# Antibody Fv variants against an HTH hxlR-type domain-containing protein

The target was an HTH hxlR-type domain-containing protein from Bacillales.

Target sequence: MNSPYSQKIVQPDISLTICGYSKVLEIVSNKWTGLVIYAMEDGIIRYGDMRRRIEGISKKMLTQTLRQLERDGLVNRKITPAVPPIVEYSLSGLGESLLVPMKALNQWTKENYSQVELARENYDRINSGE

Starting Fv, numbered sequentially along each chain: VH: EVQLVESGGGLVQPGGSLRLSCAASGFTFSKYEMNWVRQAPGKGLEWVSWISLGGDKTYYADSVKGRFTISRDNAKNSLSLQMNSLRDEDTAVYYCARELDYEFGNTIDVWGQGTTVTVSS VL: DIQMTQSPSSVSASVGDRVTITCRASQGIYDNVAWYQQKPGKAPKFLIYAASSLQSGVPSRFSGSGSGTDFTLTISSLQPEDFATYYCLQDYDDFYTFGGGTKVEIK

Structure prediction before any mutation:
């Protein structure tokens, strides 16, 4: 039997669809987004160079990722007059600032992921056969 | 100045093999991805294959996958297409084609004059 | 598997006419479309990239437009040397796809 007082509606105060944090998580959780951002870490790069350097990326995925990053203000392109025009990509100031939390997460992973794997392996061993 | 010259076309029987070559000049060949495109008599253009700068990554149209192999030799400025298990529908003019980078992609900017492959019994 | 549906298959027009050729992609491809001109017995000639950017040396009477799925090539004032077949190309995917072609005939 539930008490009427315990039935007070408690609204969710954690939402992934409303706050900007969840939108940024969508950006960084895409593996291609992270790899494309890292490809620009060392400075200016061309579309074809990214396509070659990022293992496994398709043109479709590279184009979608670059357009989304430009839409979100994380990359800039520079067009140099030539025949044909030279188009180069770099991180914006906002894009460079996003590298800081991304590198922090990468460092945590380098330091701790073996412990995550051990925990998972141990859990699987204990729970196998059920 | 920029030139692509195809060679190696000819008459071949169904089930046969043929190797096409493309000699590139007037540009730094190793800095461009390359394509083969074909055109059957009286028909439209059909993309055949693509190869990356180093030759380590390749794509094929479904119609030729498993039968054709694209390769390149950057030291010799040459592109090749090995065609095996040839069929009547492979009869076409075959064009060597250079890829151009642009803002959000790559496209074909330079074409050779083509070499004719005829597959008939 | 991105299909490019090009129309019309042919058009007859007089010198000075405005000619419009369309391509429709089977899915959204941004502006990843190129246009080519091919005269009989010749290799294709590159005209337009990124839907609307003219390649160097292409006469200004040629223009391209569109984004997403619907693209057009326009010749604002047809000249005798524009008798040719025109092809669109999607360059969005790793697997390029040409439209079926549009033959432009001068009356």
């Amino acid at each position: 039997m539930n008490s009427p007082y315990s039935q007070k509606i408690v609204q969710p105060d954690i939402s992934l669809t409303i706050c900007g944090y969840s939108k940024v998580l969508e950006i960084v959780s895409n593996k291609w987004t992270g790899l494309v951002i890292y490809a620009m870490e060392d400075g200016i790069i061309r579309y074809g160079d990214m396509r070659r350097r990022i293992e496994g990326i398709s043109k479709k995925m590279l184009t979608q990722t670059l357009r989304q990053l430009e839409r979100d203000g994380l990359v800039n392109r520079k067009i140099t007059p030539a025949v044909p025009p030279i188009v180069e990509y770099s991180l914006s100031g906002l894009g460079e600032s996003l590298l800081v939390p991304m590198k922090a997460l990468n460092q945590w992973t380098k330091e701790n992921y073996s412990q995550v794997e051990l925990a998972r392996e141990n859990y699987d061993r204990i729970n196998s056969g059920e | 100045e920029v030139q692509l010259v195809e060679s190696g076309g000819g008459l071949v029987q169904p089930g046969g093999s043929l190797r096409l070559s493309c000699a590139a000049s007037g540009f730094t060949f190793s800095k461009y991805e390359m394509n083969w495109v074909r055109q059957a008599p009286g028909k439209g253009l059909e993309w055949v294959s693509w190869i990356s700068l180093g030759g380590d990554k390749t794509y094929y149209a479904d119609s030729v996958k498993g039968r054709f192999t694209i390769s390149r030799d950057n030291a010799k400025n040459s592109l090749s297409l090995q065609m095996n298990s040839l069929r009547d529908e492979d009869t076409a003019v075959y064009y060597c084609a250079r890829e151009l980078d642009y803002e959000f992609g790559n496209t074909i900017d330079v074409w050779g004059q083509g070499t004719t492959v005829t597959v008939s019994s | 598997d991105i299909q490019m549906t090009q129309s019309p298959s042919s058009v007859s027009a007089s010198v000075g006419d405005r000619v419009t050729i369309t391509c429709r992609a089977s899915q959204g491809i941004y502006d990843n479309v190129a246009w080519y001109q091919q005269k009989p017995g010749k290799a294709p000639k590159f005209l337009i990239y990124a839907a609307s950017s003219l390649q160097s040396g292409v006469p200004s009477r040629f223009s391209g437009s569109g984004s997403g799925t619907d693209f057009t090539l326009t010749i604002s004032s047809l000249q005798p040397e524009d008798f040719a077949t025109y092809y669109c190309l999607q360059d969005y995917d790793d697997f390029y796809t040409f439209g079926g072609g549009t033959k432009v005939e001068i009356k």

All structures and effects on binding described here came from computational prediction, not from laboratory measurement.

## Tyrosine in place of VH Asp101

With tyrosine in place of VH Asp101, predicted affinity decreased relative to the starting design, which remained the reference. The aspartate, in CDR-H3, had only grazed target Arg46 and Gly48. The variant could not be placed reliably on the target, but a bulky, neutral ring may have suited the arginine's surroundings less well than an acid.

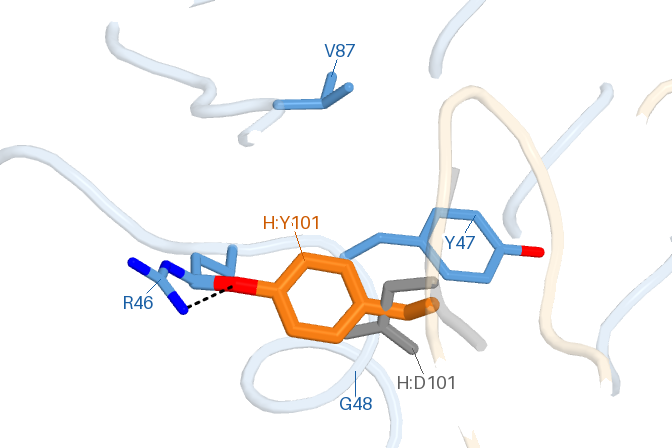
Tyrosine (orange) in place of VH Asp101 (gray), with target Arg46, Tyr47, Gly48 and Val87 (blue). Throughout, dashed lines are the polar contacts of just the one model drawn; some don't hold up in repeat predictions, and the text doesn't count them.

## Threonine in place of VL Tyr92 and arginine in place of VL Tyr96

According to the prediction, threonine in place of VL Tyr92 and arginine in place of VL Tyr96 made the binder worse at holding the target. In CDR-L3, VL Tyr92 had rested against target Lys60 and Thr63, with a hydrogen bond to Gln64 and a backbone-to-backbone bond to Lys60. VL Tyr96 had lightly touched target Lys59. No dependable complex emerged; lost ring packing or added positive charge near the lysine could have been responsible.

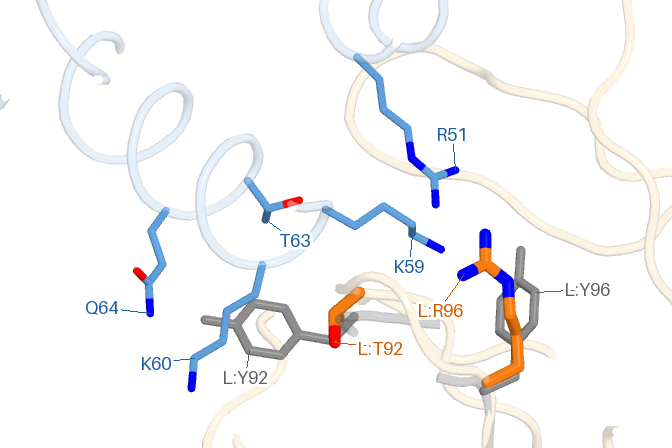
Threonine in place of VL Tyr92 and arginine in place of VL Tyr96, overlaid on the reference pose with target Lys59, Lys60, Thr63 and Gln64.

## Phenylalanine in place of VL Tyr30 and proline in place of VL Asp93

Checked in silico, phenylalanine in place of VL Tyr30 with proline in place of VL Asp93 looked like a downgrade. VL Tyr30, in CDR-L1, had lain against target Gln64 and Arg67, while VL Asp93, in CDR-L3, had skimmed target Lys59 and Lys60. The variant's binding mode was uncertain, and the missing hydroxyl could not be separated from the lost charge or proline's backbone constraint.

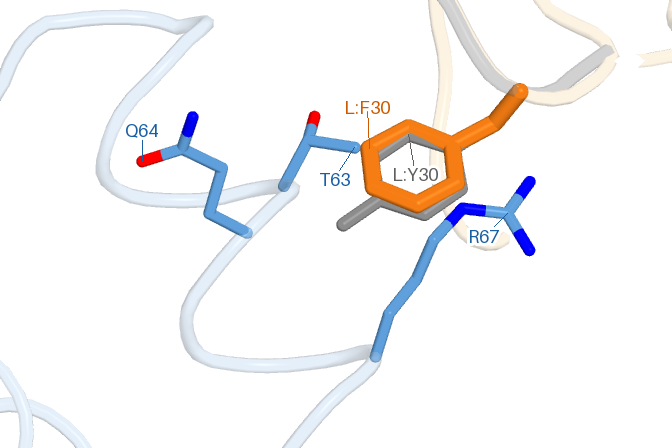
Phenylalanine in place of VL Tyr30, overlaid on the reference pose with target Thr63, Gln64 and Arg67.

## Glutamate in place of VL Asp91

Computed affinity with glutamate in place of VL Asp91 turned out lower. This CDR-L3 aspartate had hydrogen-bonded through its backbone to target Lys59. The variant gave no reliable pose, but because charge was conserved, the extra side-chain length may have disturbed the loop.

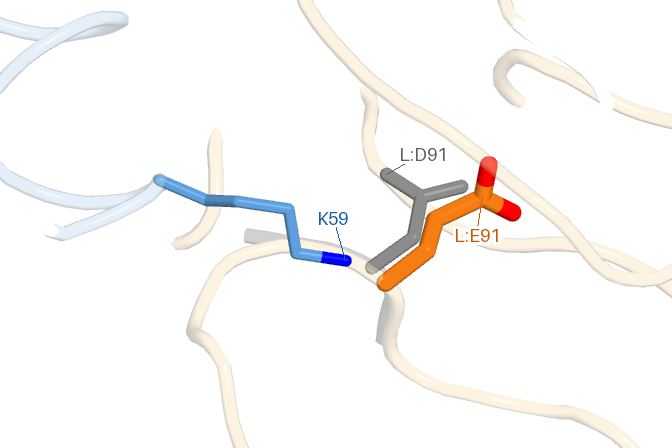
Glutamate in place of VL Asp91, with target Lys59.

## Glutamate in place of VH Asp101 and tyrosine in place of VL Gln27

Glutamate in place of VH Asp101, together with tyrosine in place of VL Gln27, made predicted binding stronger. Where the aspartate had scarcely reached, VH Glu101 formed a salt bridge with target Arg46 and a hydrogen bond to the Gly48 backbone. In CDR-L1, VL Tyr27 turned a marginal contact with target Lys60 into a hydrogen bond.

Elsewhere, VH Phe104 gained packing against target Thr63 and the VL Asp93 backbone bonded to target Lys59, while VH Asn106 lost its packing against target Tyr47. The longer acid plausibly helped, although neither change was tested alone. Both entered the reference.

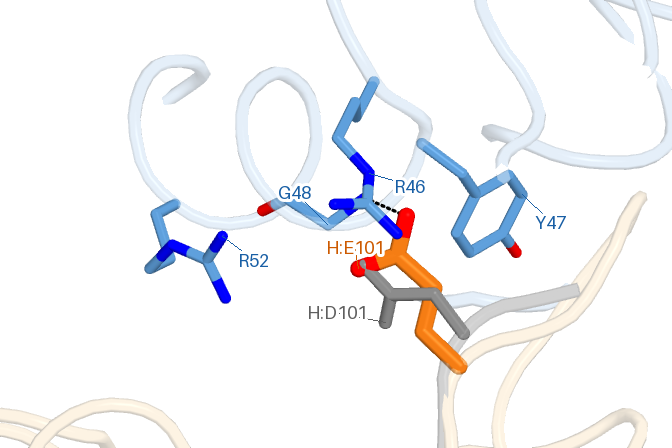
Glutamate in place of VH Asp101, with target Arg46, Tyr47, Gly48 and Arg52.

## Phenylalanine in place of VH Tyr102 and isoleucine in place of VL Asp31

Modelled affinity decreased with phenylalanine in place of VH Tyr102 and isoleucine in place of VL Asp31. Either ring in CDR-H3 only brushed target Val87. In CDR-L1, however, the salt bridge from VL Asp31 to target Arg67 disappeared, and isoleucine found no lasting contact. This seemed the likelier cost, alongside a lost backbone hydrogen bond from VH Glu103 to target Tyr89. New hydrogen bonds to target Gln64 and Lys59 apparently did not compensate.

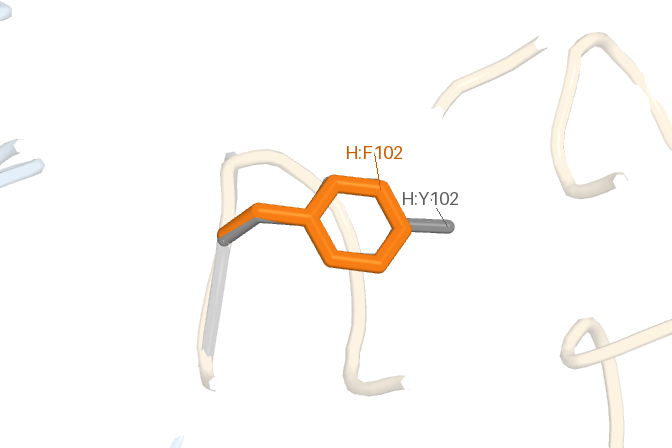
Phenylalanine in place of VH Tyr102, with no target residue near enough to be drawn.

## Phenylalanine in place of VH Asn106

Phenylalanine in place of VH Asn106 was predicted to make the binder better at holding the target. The CDR-H3 asparagine had offered a backbone hydrogen bond to target Lys59, whereas the ring settled against target Tyr47, Gly48 and Arg51. A flat aromatic face can cover glycine and stack against tyrosine or arginine, which probably explained the gain. This single change was carried forward.

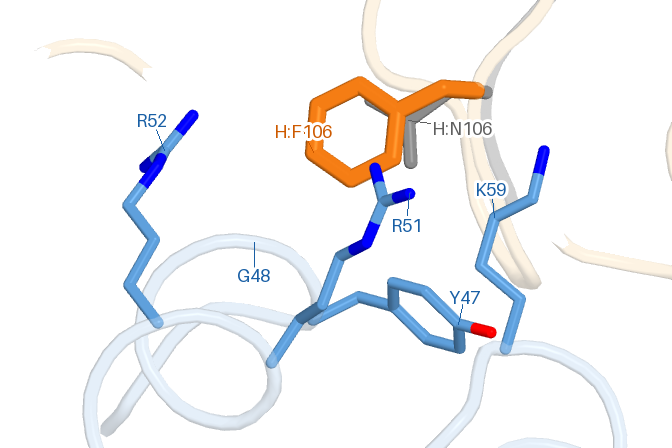
Phenylalanine in place of VH Asn106, with target Tyr47, Gly48, Arg51 and Lys59.

## Lysine in place of VH Glu103 and glutamine in place of VH Phe104

In silico, lysine in place of VH Glu103 with glutamine in place of VH Phe104 appeared to be a step down. In CDR-H3, lysine kept the contact with target Val87 but lost the backbone hydrogen bond to Tyr89. VH Phe104 had nestled among target Thr63, Arg67, Arg77 and Tyr89; glutamine instead met Tyr47 and hydrogen-bonded to Arg77. VH Glu101 also lost contacts. Removing the ring and reversing a charge on a basic surface could each have hurt.

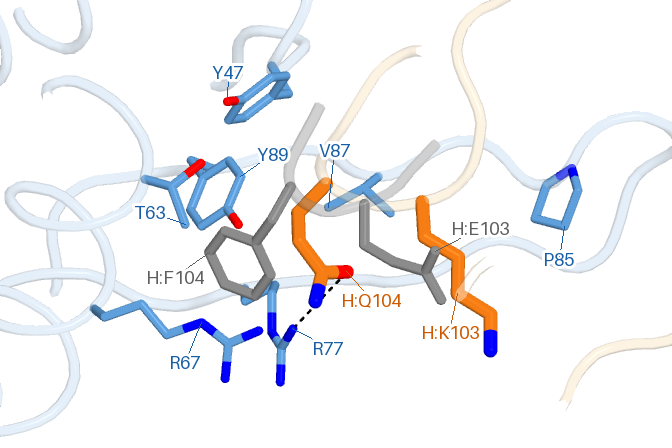
Lysine in place of VH Glu103 and glutamine in place of VH Phe104, with target Tyr47, Thr63, Arg67, Arg77, Val87 and Tyr89.

## Asparagine in place of VL Tyr30 and tyrosine in place of VL Asp94

With asparagine in place of VL Tyr30 and tyrosine in place of VL Asp94, predicted affinity came out far lower. VL Tyr30 had leaned on target Thr63 and Arg67. VL Asp94, in CDR-L3, had formed a salt bridge with target Arg51, contacted Ser58 and hydrogen-bonded to the Lys59 backbone. No trustworthy pose was obtained, and either change could have contributed.

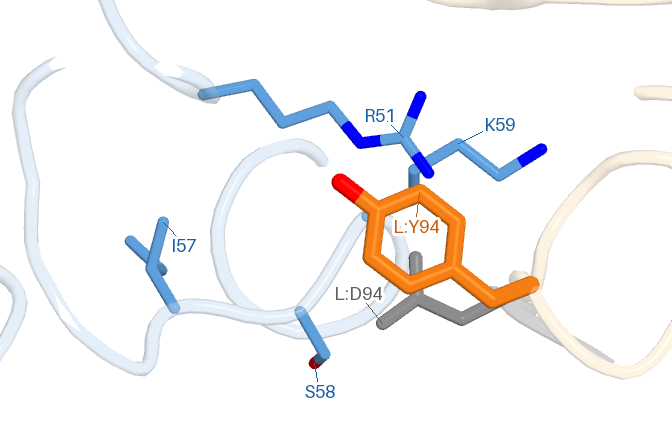
Tyrosine in place of VL Asp94, overlaid on the reference pose with target Arg51, Ser58 and Lys59.

## Asparagine in place of VH Leu53 and tryptophan in place of VL Asp94

Asparagine in place of VH Leu53 and tryptophan in place of VL Asp94 made modelled binding much weaker. The CDR-H2 leucine had rested against target Arg52. The variant's placement was again uncertain, and suspicion fell on the feature shared with the preceding variant: a large ring replacing the acid that paired with target Arg51.

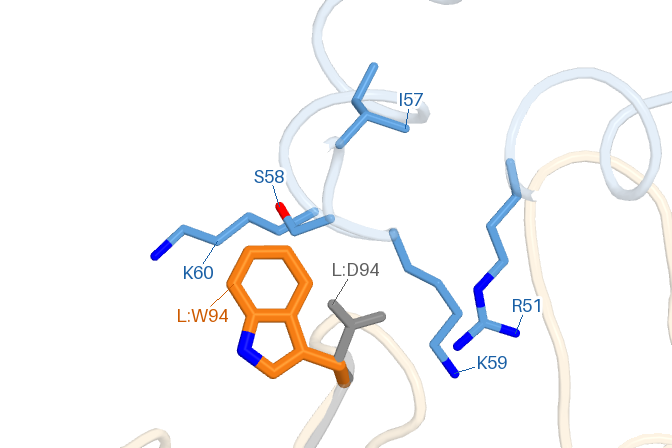
Tryptophan in place of VL Asp94, overlaid on the reference pose with target Arg51, Ser58, Lys59 and Lys60.

## Leucine in place of VL Asp94

With leucine in place of VL Asp94, predicted affinity decreased sharply. No reliable complex was found, but this variant isolated the position. Leucine branches much like aspartate, yet its side chain can neither pair with target Arg51 nor hydrogen-bond to the Lys59 backbone. Loss of the carboxylate was therefore the simplest explanation covering all three replacements.

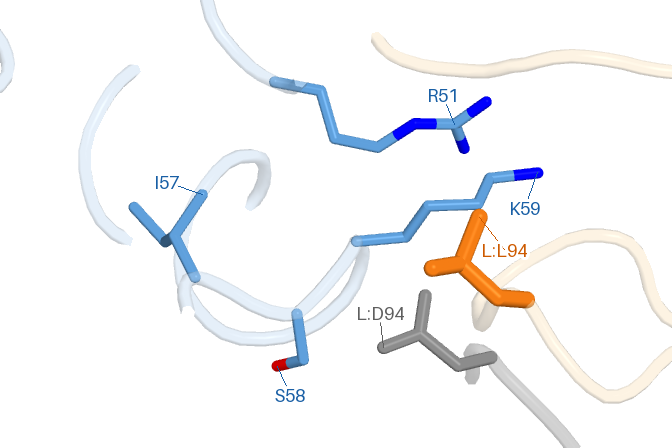
Leucine in place of VL Asp94, with target Arg51, Ile57, Ser58 and Lys59.

## Proline in place of VL Tyr27 and tryptophan in place of VL Asp31

According to the prediction, proline in place of VL Tyr27 and tryptophan in place of VL Asp31 loosened the binder's hold. The tyrosine only grazed target Lys60 in this comparison, and proline made no persistent contact. Tryptophan lay against target Arg67 but could not reproduce the salt bridge. As with isoleucine, losing the charge at VL position 31 may have mattered, though both tests included a second change.

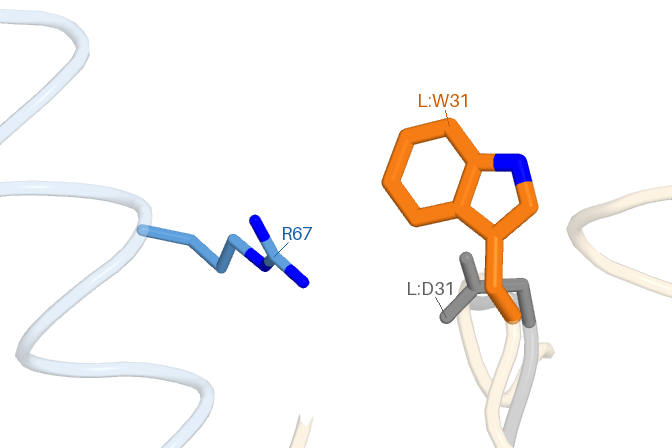
Tryptophan in place of VL Asp31, with target Arg67.

## Aspartate in place of VH Glu103 and arginine in place of VL Ser53

Assessed computationally, aspartate in place of VH Glu103 with arginine in place of VL Ser53 looked like an upgrade. The shorter acid retained the contacts with target Val87 and Tyr89 and added a salt bridge to Arg77, while VH Phe104 gained packing against target Leu66. In CDR-L2, where serine had made no stable contact, VL Arg53 put a like charge near target Arg77. That pointed to aspartate as the likelier contributor, without proving it. Both changes joined the reference.

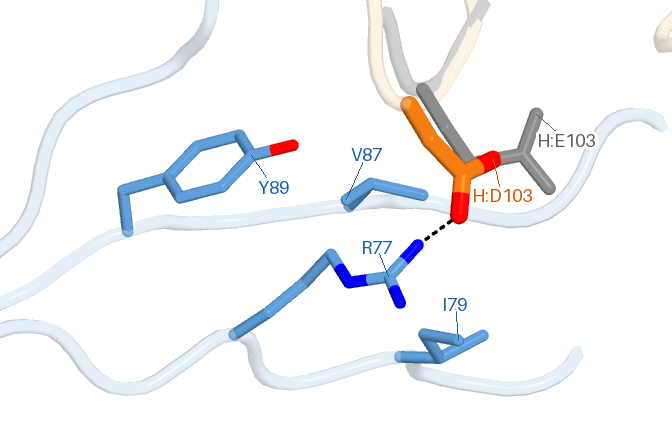
Aspartate in place of VH Glu103, with target Arg77, Ile79, Val87 and Tyr89.

## Tyrosine in place of VH Phe104 and glutamine in place of VL Tyr27

Tyrosine in place of VH Phe104 and glutamine in place of VL Tyr27 left predicted binding about the same. VH Tyr104 preserved the ring's contacts and added hydrogen bonds to target Glu70 and Arg77, while VL Gln27 still bonded to target Lys60. The added bonds brought no evident net gain, perhaps because they merely replaced bonds to water. The reference was retained.

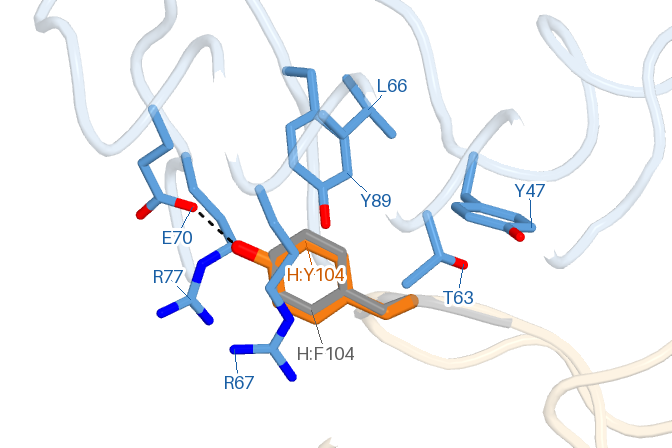
Tyrosine in place of VH Phe104, with target Thr63, Leu66, Arg67, Glu70, Arg77 and Tyr89.

## Final design and target preferences

The best design carried VH Glu101, Asp103 and Phe106 with VL Tyr27 and Arg53. Its interface was confidently modelled, and its predicted binding was far better than the starting design's.

Final Fv: VH: EVQLVESGGGLVQPGGSLRLSCAASGFTFSKYEMNWVRQAPGKGLEWVSWISLGGDKTYYADSVKGRFTISRDNAKNSLSLQMNSLRDEDTAVYYCARELEYDFGFTIDVWGQGTTVTVSS VL: DIQMTQSPSSVSASVGDRVTITCRASYGIYDNVAWYQQKPGKAPKFLIYAASRLQSGVPSRFSGSGSGTDFTLTISSLQPEDFATYYCLQDYDDFYTFGGGTKVEIK

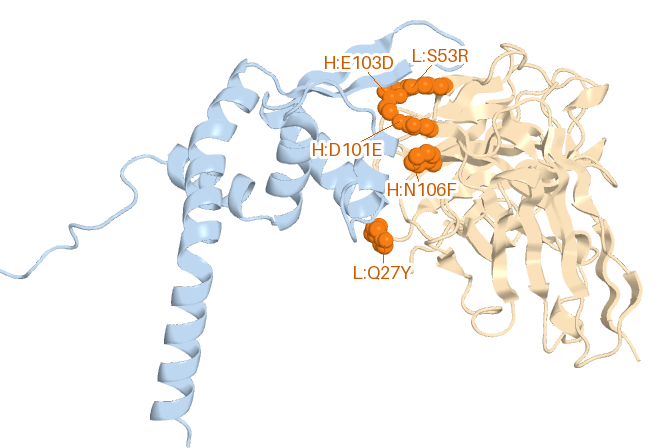
The final complex, with the target pale blue, the binder pale orange and side chains differing from the start as orange spheres.

The predictions favored acids facing the target's arginines. The clearest case was VL Asp94, which shared target Arg51 with VH Glu99. Paired changes also supported VL Asp31 at target Arg67, VH Glu101 at target Arg46 and VH Asp103 at target Arg77. Length appeared to matter, with glutamate preferred at VH position 101 but aspartate at VH position 103 and VL position 91.

They also favored aromatic rings among these charges: phenylalanine at VH position 106, phenylalanine or tyrosine at VH position 104 and, less certainly, tyrosine at VL positions 30 and 92. Most disfavored was a hydrophobic or aromatic replacement for VL Asp94, followed by variants that removed other interface acids or exchanged well-packed rings for smaller polar side chains.